The target is an ArsR-family transcriptional regulator from Euryarchaeota.

Target sequence: MHQRLILQNLPRPHKKDLIEETYWLCDTLGLSSGRDIDNLSTQIILKILENLSGNDGISSEDLGSLLEISQGRVNHHLRNLSRSGMIYRDRRLIHLRGRSLRDSIREIRRDANRIFDELESVADEIDGIIGISGKSEEKSLVIRMKSGIMVQK

Starting nanobody, numbered sequentially along the chain: QVQLQESGGGLVMTGGSLRLSCAVSGRTRAVSAVAWFRQAPGKEREFVSGMILSFGITYSADSVKDRFTISRDKTKNTVYLQMNSLKPEDTAVYYCAANRLYYSSGKYSPDAVDYWGQGTQVTVSS

In silico complex, binder last:
Amino acid sequence: MHQRLILQNLPRPHKKDLIEETYWLCDTLGLSSGRDIDNLSTQIILKILENLSGNDGISSEDLGSLLEISQGRVNHHLRNLSRSGMIYRDRRLIHLRGRSLRDSIREIRRDANRIFDELESVADEIDGIIGISGKSEEKSLVIRMKSGIMVQK
Amino acid sequence: QVQLQESGGGLVMTGGSLRLSCAVSGRTRAVSAVAWFRQAPGKEREFVSGMILSFGITYSADSVKDRFTISRDKTKNTVYLQMNSLKPEDTAVYYCAANRLYYSSGKYSPDAVDYWGQGTQVTVSS
Repeated sequence: MHQRLILQNLPRPHKKDLIEETYWLCDTLGLSSGRDIDNLSTQIILKILENLSGNDGISSEDLGSLLEISQGRVNHHLRNLSRSGMIYRDRRLIHLRGRSLRDSIREIRRDANRIFDELESVADEIDGIIGISGKSEEKSLVIRMKSGIMVQK
Repeated sequence: QVQLQESGGGLVMTGGSLRLSCAVSGRTRAVSAVAWFRQAPGKEREFVSGMILSFGITYSADSVKDRFTISRDKTKNTVYLQMNSLKPEDTAVYYCAANRLYYSSGKYSPDAVDYWGQGTQVTVSS
């Protein structure tokens, strides 16, 4: 399965609230494609968080039963969450990528860093083809900053 | 199937206190939140206080947040509403409500409730 990471620059919720902040997190990661009133990615993440302290995963069957939604709808959102790098399956149980939500986000950030490393490498190859390879490392950094893109190494 | 049974209502003087109970039975694992609503004669049902059970997070309407406290006894699957400093305008039928989905405090409405109790009358006399 190819990882698919979508990032949106969305304003933070005004109020610090578990549900609204979880929704913001899912929406910022492009996971809020479900129905507006249900926000099923958010509901699924909250159910996974309920089981975090037990160190047990949760099955897709349990998610469907507890949320009272079809397995097809559950699996749709689980596929999106898995593609983002937020969750994985092990022996039919769903787990957060890390041991906490914060650790899971840190792992996704590492994934994104690897993607940007590849983007920089390919961009250098393209520069070489069009005859502008050999610019200094500092000069290349200045160009990226002038375009408003900040690159982490 | 989730069943909700309220108790603890009654007649009380202004300034007095009551404690309402809501016993939750049936598919209790499917219940993510429990809330209290109330309905005064001639008015619409309104949110009073609620709790997200697994996280222990509580919400209360501004009109009651200084006087009412929601709590839970995990061993009895029972949610309580402690009502202090009662006023005549608190007179209403109080309903226990349960949801399978999570809603933020600003999204609690009667239309989003999955299960209702039968209600218990609270009357505050002057």

All structures and outcomes here are computed predictions, not laboratory measurements.

## Positions 30, 54, 103 and 105

What does p.Ala30Ile/p.Ser54Ala/p.Tyr103Val/p.Ser105Ala do to the starting design?

The calculation favors it, making it the incumbent, or running best. In CDR1, Ile30 rests against target Leu66, which alanine only grazed. In CDR2, Ala54 still touches target Glu50 without serine's hydrogen bond, while CDR3 positions 103 and 105 remain marginal. Added hydrophobic contact may help, but no replacement is isolated.

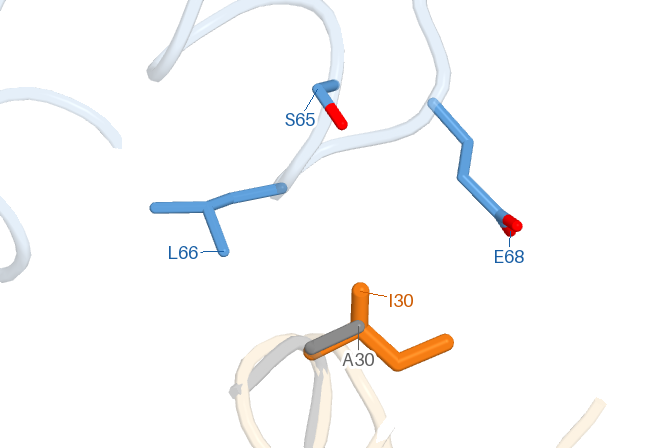
Here p.Ala30Ile appears beside target Ser65, Leu66 and Glu68, with the old side chain gray, the new orange and the target blue. In every panel, a dashed line is a polar contact in that particular model; the discussion ignores those that don't recur across predictions.

## Positions 101, 102 and 104

How does p.Leu101Val/p.Tyr102Pro/p.Ser104Asp in CDR3 fare?

It ranks far lower. Tyr102 lay against target Ile19, Gln43, Leu46 and Lys47, hydrogen-bonding to Glu50 and, through its backbone, Gln43. Proline, lacking a backbone NH, keeps only Ile19. Val101 loses target Asp38, and Asp104 probably repels target Asp17 and Glu20.

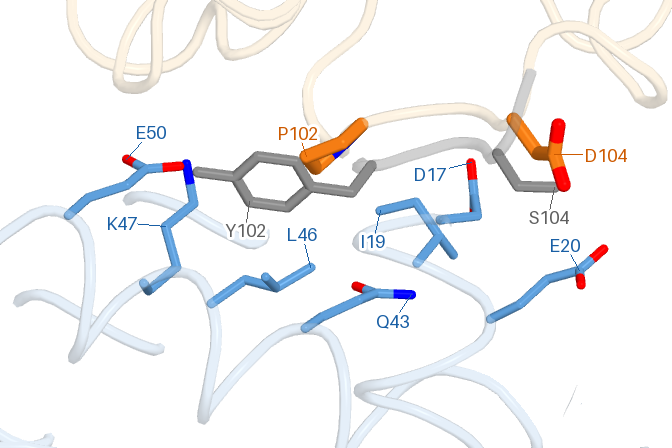
Target Asp17, Ile19, Glu20, Gln43 and Glu50 accompany p.Tyr102Pro/p.Ser104Asp.

## Positions 27, 100 and 105

What follows from p.Arg27Ser/p.Arg100Gly/p.Ala105Tyr?

Predicted binding is much weaker, with no reliable placement of the nanobody. Both arginines formed salt bridges with target Glu68; Arg27 also hydrogen-bonded to target Ser65, and Arg100 to the Leu67 backbone. Losing these anchors is a likelier cause than enlarging peripheral Ala105.

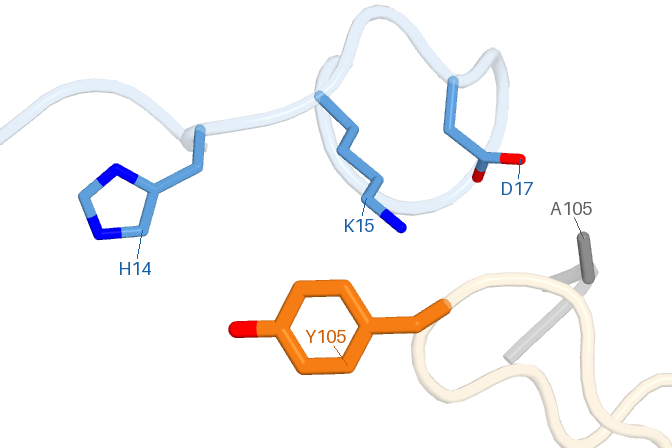
Laid onto the earlier design's pose, p.Ala105Tyr appears with target His14, Lys15 and Asp17.

## Positions 32, 101, 103 and 104

Where does p.Ser32Tyr/p.Leu101Arg/p.Val103Ala/p.Ser104Phe rank?

Far below the incumbent, although Arg101 gains a salt bridge with target Asp38. Tyr32 trades serine's hydrogen bond to target Lys47 for contact with Lys47 and Leu67. Phe104 loses target Glu20, and Ala103 makes no lasting contact. Neighboring contacts of the binder's Arg27, Arg100 and Tyr102 also thin, perhaps through crowding.

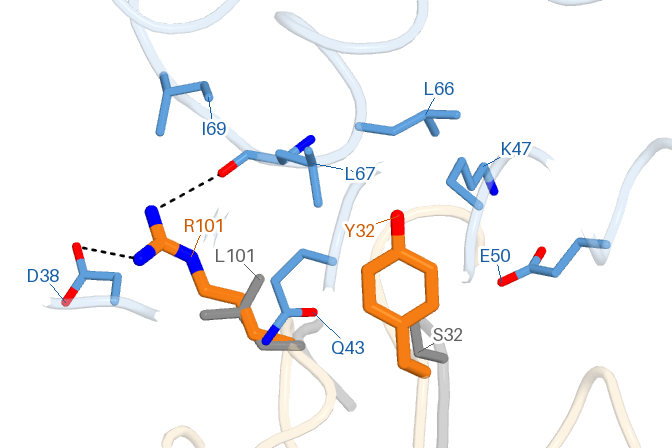
Target Asp38, Gln43, Lys47 and Leu67 are shown with p.Leu101Arg/p.Ser32Tyr.

## Positions 54, 104 and 107

What comes of the tyrosines in p.Ala54Tyr/p.Ser104Tyr/p.Lys107Tyr?

They are computed to be unfavorable together. Tyr54 adds a hydrogen bond to the target's Glu50 backbone, Tyr104 extends to target Tyr23, and position 107 stays out of contact. These gains do not explain the decline.

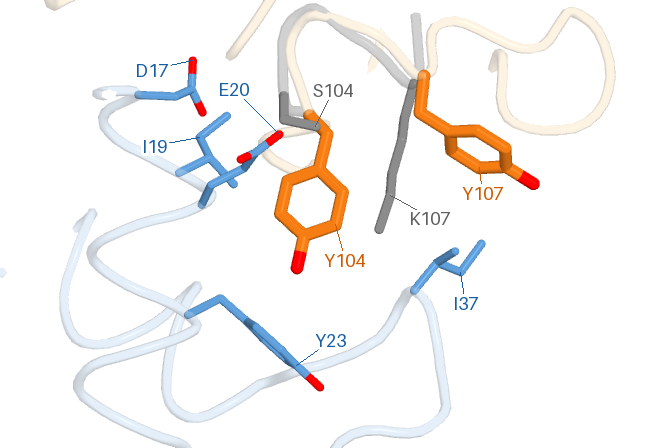
Target Ile19, Glu20 and Tyr23 are drawn with p.Ser104Tyr/p.Lys107Tyr.

## Position 104

What does p.Ser104Ala do alone?

The ranking is essentially unchanged, and the incumbent stays. Alanine keeps contact with target Ile19 but loses Glu20, suggesting that the serine hydroxyl contributes little.

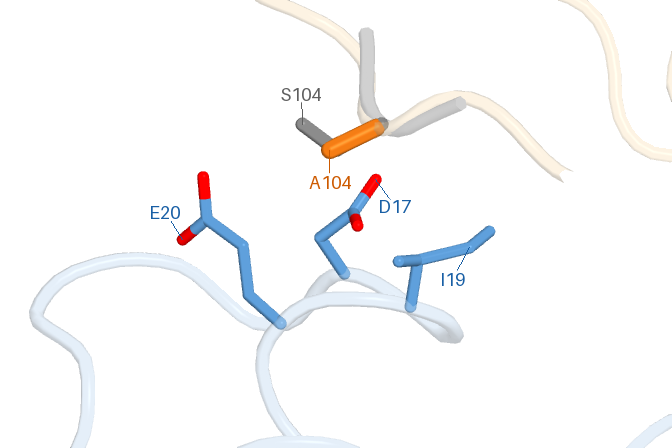
The view shows p.Ser104Ala with target Asp17, Ile19 and Glu20.

## Positions 29, 32, 55 and 102

How is p.Arg29Lys/p.Ser32Glu/p.Phe55Tyr/p.Tyr102Trp judged?

The calculation strongly disfavors it and yields no trustworthy complex. Arg29 had paired with target Asp62, Ser32 had bonded to Lys47, and Phe55 had nestled against Leu18, Leu49 and Glu50. Tyr55 may put a hydroxyl among leucines, and Trp102 may not fit tyrosine's site, but blame cannot be assigned.

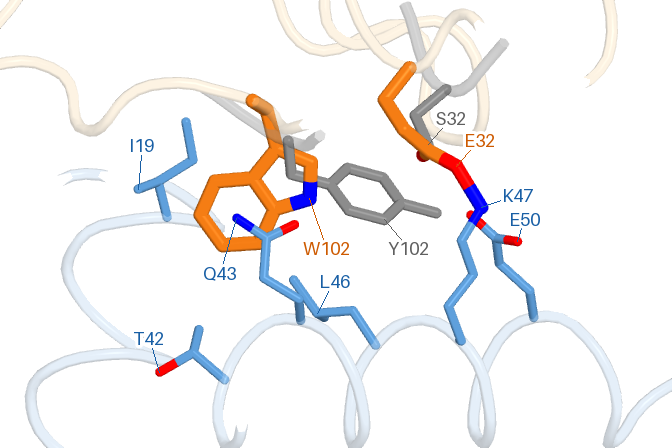
Target Ile19, Gln43, Lys47 and Glu50 accompany p.Tyr102Trp/p.Ser32Glu.

## Positions 57, 108 and 109

What is the effect of p.Ile57Val/p.Tyr108Phe/p.Ser109Thr?

Predicted binding is stronger, and this variant becomes the incumbent. Val57 touches target Leu18 as isoleucine did, while positions 108 and 109 stay off the interface. The binder's Tyr59 gains contact with target Asp17, so the effect may be indirect; the contacts say little more.

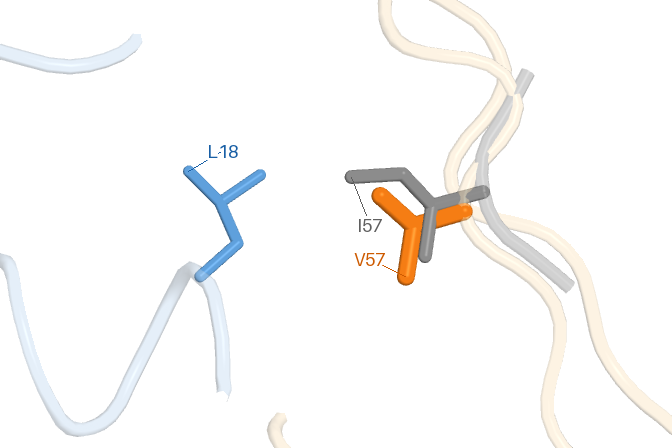
Target Leu18 is shown beside p.Ile57Val.

## Positions 32, 52, 103 and 107

How does p.Ser32Asn/p.Ile52Leu/p.Val103Leu/p.Lys107Glu compare?

It ranks about level and is not kept. Asn32 preserves the hydrogen bond to target Lys47. Leu52 settles against target Ile19, which Leu103 and Glu107 only brush. The binder's Arg27 loses its bonds to target Ser65, so gains and losses may cancel.

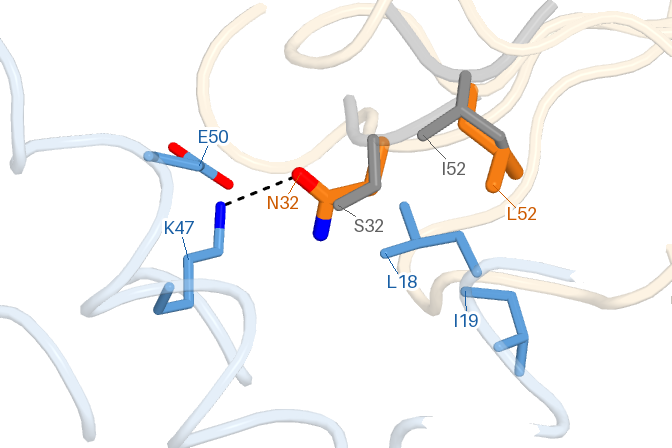
Target Leu18, Ile19 and Lys47 appear with p.Ser32Asn/p.Ile52Leu.

## Positions 59, 100 and 102

What happens with p.Tyr59Pro/p.Arg100Gln/p.Tyr102Ser?

It is computed to be highly unfavorable, and the docking becomes uncertain. Proline cannot supply Tyr59's hydrogen bond to target Asp17, neutral glutamine cannot form a salt bridge with Glu68, and serine is much shorter than Tyr102. Any of these could matter.

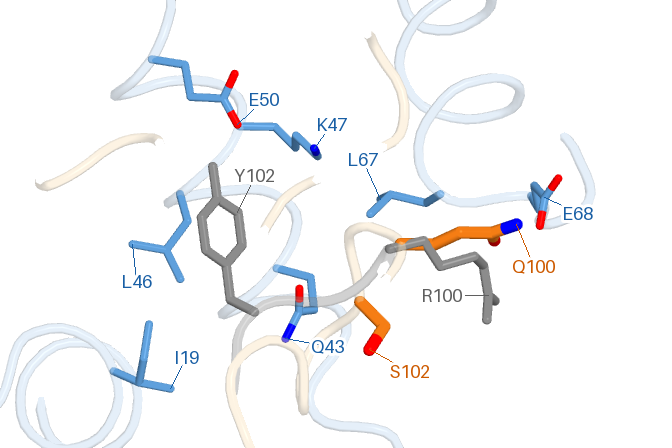
Laid onto the earlier design's pose, p.Tyr102Ser/p.Arg100Gln appears with target Gln43, Glu50 and Glu68.

## Positions 100, 102 and 115

What does p.Arg100Tyr/p.Tyr102Gln/p.Tyr115Ile bring?

A much lower rank, with no dependable binding arrangement. Tyr115 only skimmed target Glu68, so suspicion falls more on losing Arg100's charge beside that glutamate and Tyr102's ring against target Ile19 and Leu46.

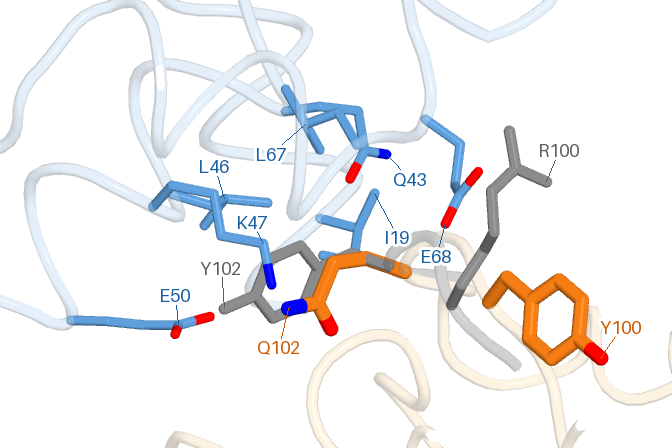
Target Ile19, Leu46, Glu50 and Glu68 are drawn with p.Tyr102Gln/p.Arg100Tyr.

## Positions 30, 32 and 102

How does the calculation treat p.Ile30Leu/p.Ser32Gly/p.Tyr102Pro?

It disfavors the variant heavily. Leu30 keeps target Leu66 and adds Glu68, but Gly32 loses the Lys47 bond. Pro102 touches target Ile19 and Leu46 without bonding to Gln43 or Glu50. The binder's Arg27 also releases target Ser65 and Glu68, suggesting wider disruption.

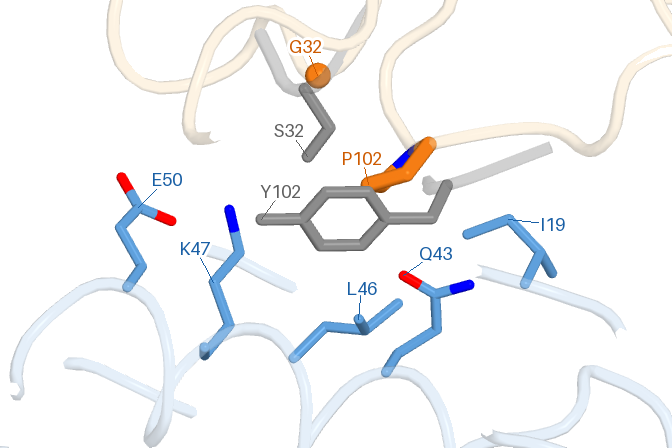
The view shows p.Tyr102Pro/p.Ser32Gly with target Gln43, Lys47 and Glu50.

## Position 102

What does p.Tyr102Thr do by itself?

Predicted binding is far weaker. Threonine retains target Ile19, Leu46 and the backbone bond to Gln43, but no longer reaches Lys47 or Glu50. CDR1 also loses contacts with target Ser65 and Leu66. This single replacement shows that Tyr102 matters to the prediction, probably because its ring fills the site while delivering a hydroxyl to Glu50.

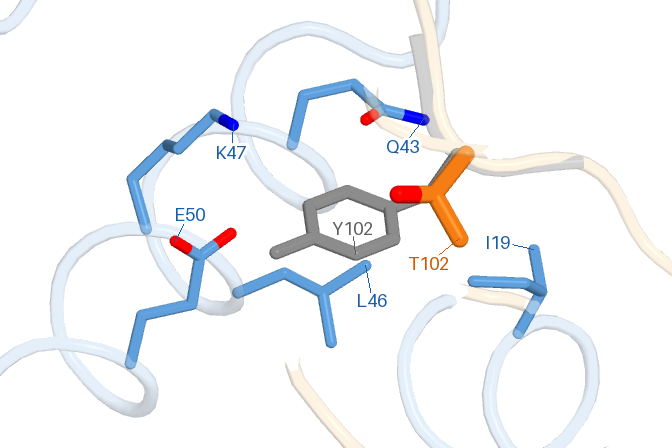
Target Ile19, Gln43, Leu46, Lys47 and Glu50 accompany p.Tyr102Thr.

## Positions 54, 55, 104 and 115

Where does p.Ala54Phe/p.Phe55Leu/p.Ser104Leu/p.Tyr115Asn land?

Much lower in the ranking. Leu55 keeps only target Leu18, though Phe54 now covers Leu49 and Glu50. Leu104 leaves target Ile19 and Glu20 for Tyr23, and Asn115 loses a faint Glu68 contact. A ring at 54 may substitute poorly for one at 55, though neither change is isolated.

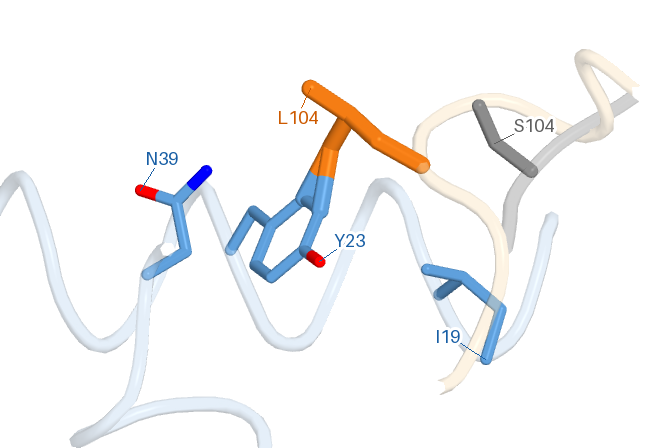
With the old binder laid onto the new pose, p.Ser104Leu appears beside target Ile19, Tyr23 and Asn39.

## Positions 59, 101 and 102

What is the verdict on p.Tyr59His/p.Leu101Arg/p.Tyr102Asn?

The combination is computed to be very unfavorable. His59 loses target Asp17, and Asn102 adds a bond to Gln43 but misses Lys47 and Glu50. Arg101 bonds to the target's Leu67 backbone while Arg100 loses that bond, apparently just exchanging donors.

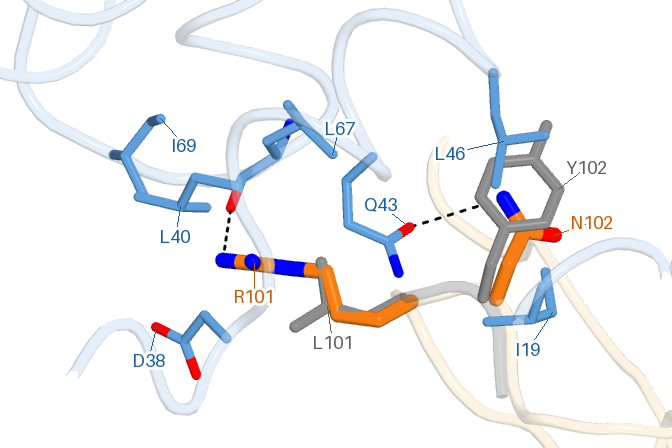
Target Gln43, Leu46 and Leu67 are shown with p.Tyr102Asn/p.Leu101Arg.

## Position 52

How does p.Ile52Leu fare alone?

It ranks higher and becomes the incumbent. Isoleucine only grazed target Leu18, whereas leucine, branching farther from the backbone, lies against Ile19. Better hydrophobic fit probably explains the gain, even though the binder's Tyr102 loses close contact with target Gln43 and Lys47. Companion replacements may have masked this benefit earlier.

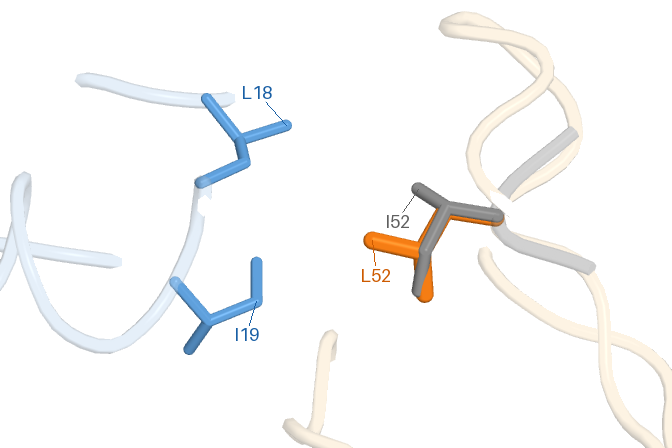
Target Leu18 and Ile19 are drawn beside p.Ile52Leu.

## Positions 27, 29 and 32

What results from p.Arg27Gln/p.Arg29Leu/p.Ser32Tyr in CDR1?

The calculation sharply disfavors it. Gln27 loses target Ser65 and Glu68, and Leu29 scarcely reaches Leu66. Tyr32 gives up the Lys47 hydrogen bond but spreads over target Lys47, Leu66 and Leu67, bonding to the Leu66 backbone. That extra contact apparently cannot offset the losses.

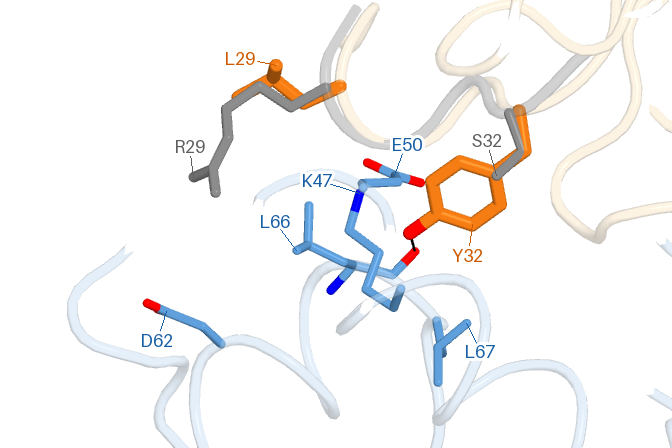
Target Lys47, Asp62, Leu66 and Leu67 accompany p.Ser32Tyr/p.Arg29Leu.

## The overall best design

Which design comes out on top?

The one carrying p.Ala30Ile/p.Ile52Leu/p.Ser54Ala/p.Ile57Val/p.Tyr103Val/p.Ser105Ala/p.Tyr108Phe/p.Ser109Thr ranks far above the start, with a confidently predicted interface.

Its sequence: QVQLQESGGGLVMTGGSLRLSCAVSGRTRIVSAVAWFRQAPGKEREFVSGMLLAFGVTYSADSVKDRFTISRDKTKNTVYLQMNSLKPEDTAVYYCAANRLYVSAGKFTPDAVDYWGQGTQVTVSS

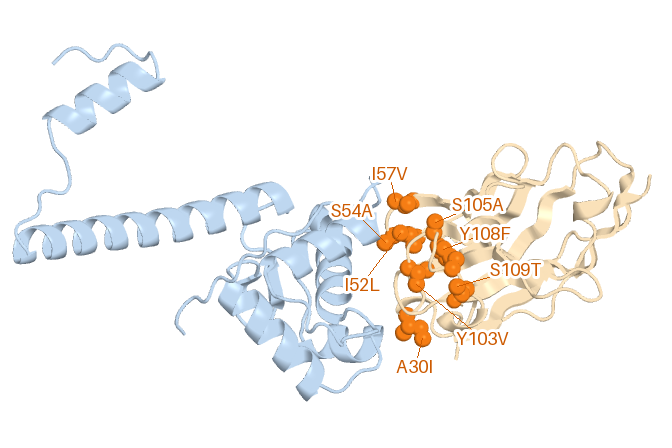
The final complex shows the target in pale blue, the binder in pale orange and side chains differing from the start as orange spheres.

## What the target wants

What do the predictions favor in a binder?

Most clearly, they favor tyrosine at 102, lying against target Ile19 and Leu46 and hydrogen-bonding to Glu50 and, through its backbone, Gln43. Leucine at 52 is the other individually supported choice, covering target Ile19.

Combined replacements give less certain support for arginines at 27 and 100 beside target Glu68, Phe55 against the target's Leu18, Leu46 and Leu49, and Tyr59 bonding to Asp17. Position 32 appears to suit a small polar partner for target Lys47, while the retained Arg29 and Leu101 meet target Leu66 and Gln43, respectively. Position 104 accepts serine or alanine.

The predictions argue against replacing Tyr102, removing the arginine charges at 27 and 100, placing an acid near target Asp17 and Glu20, or adding bulk at 32, 54 or 104. Modest hydrophobic adjustments around intact anchors fare best.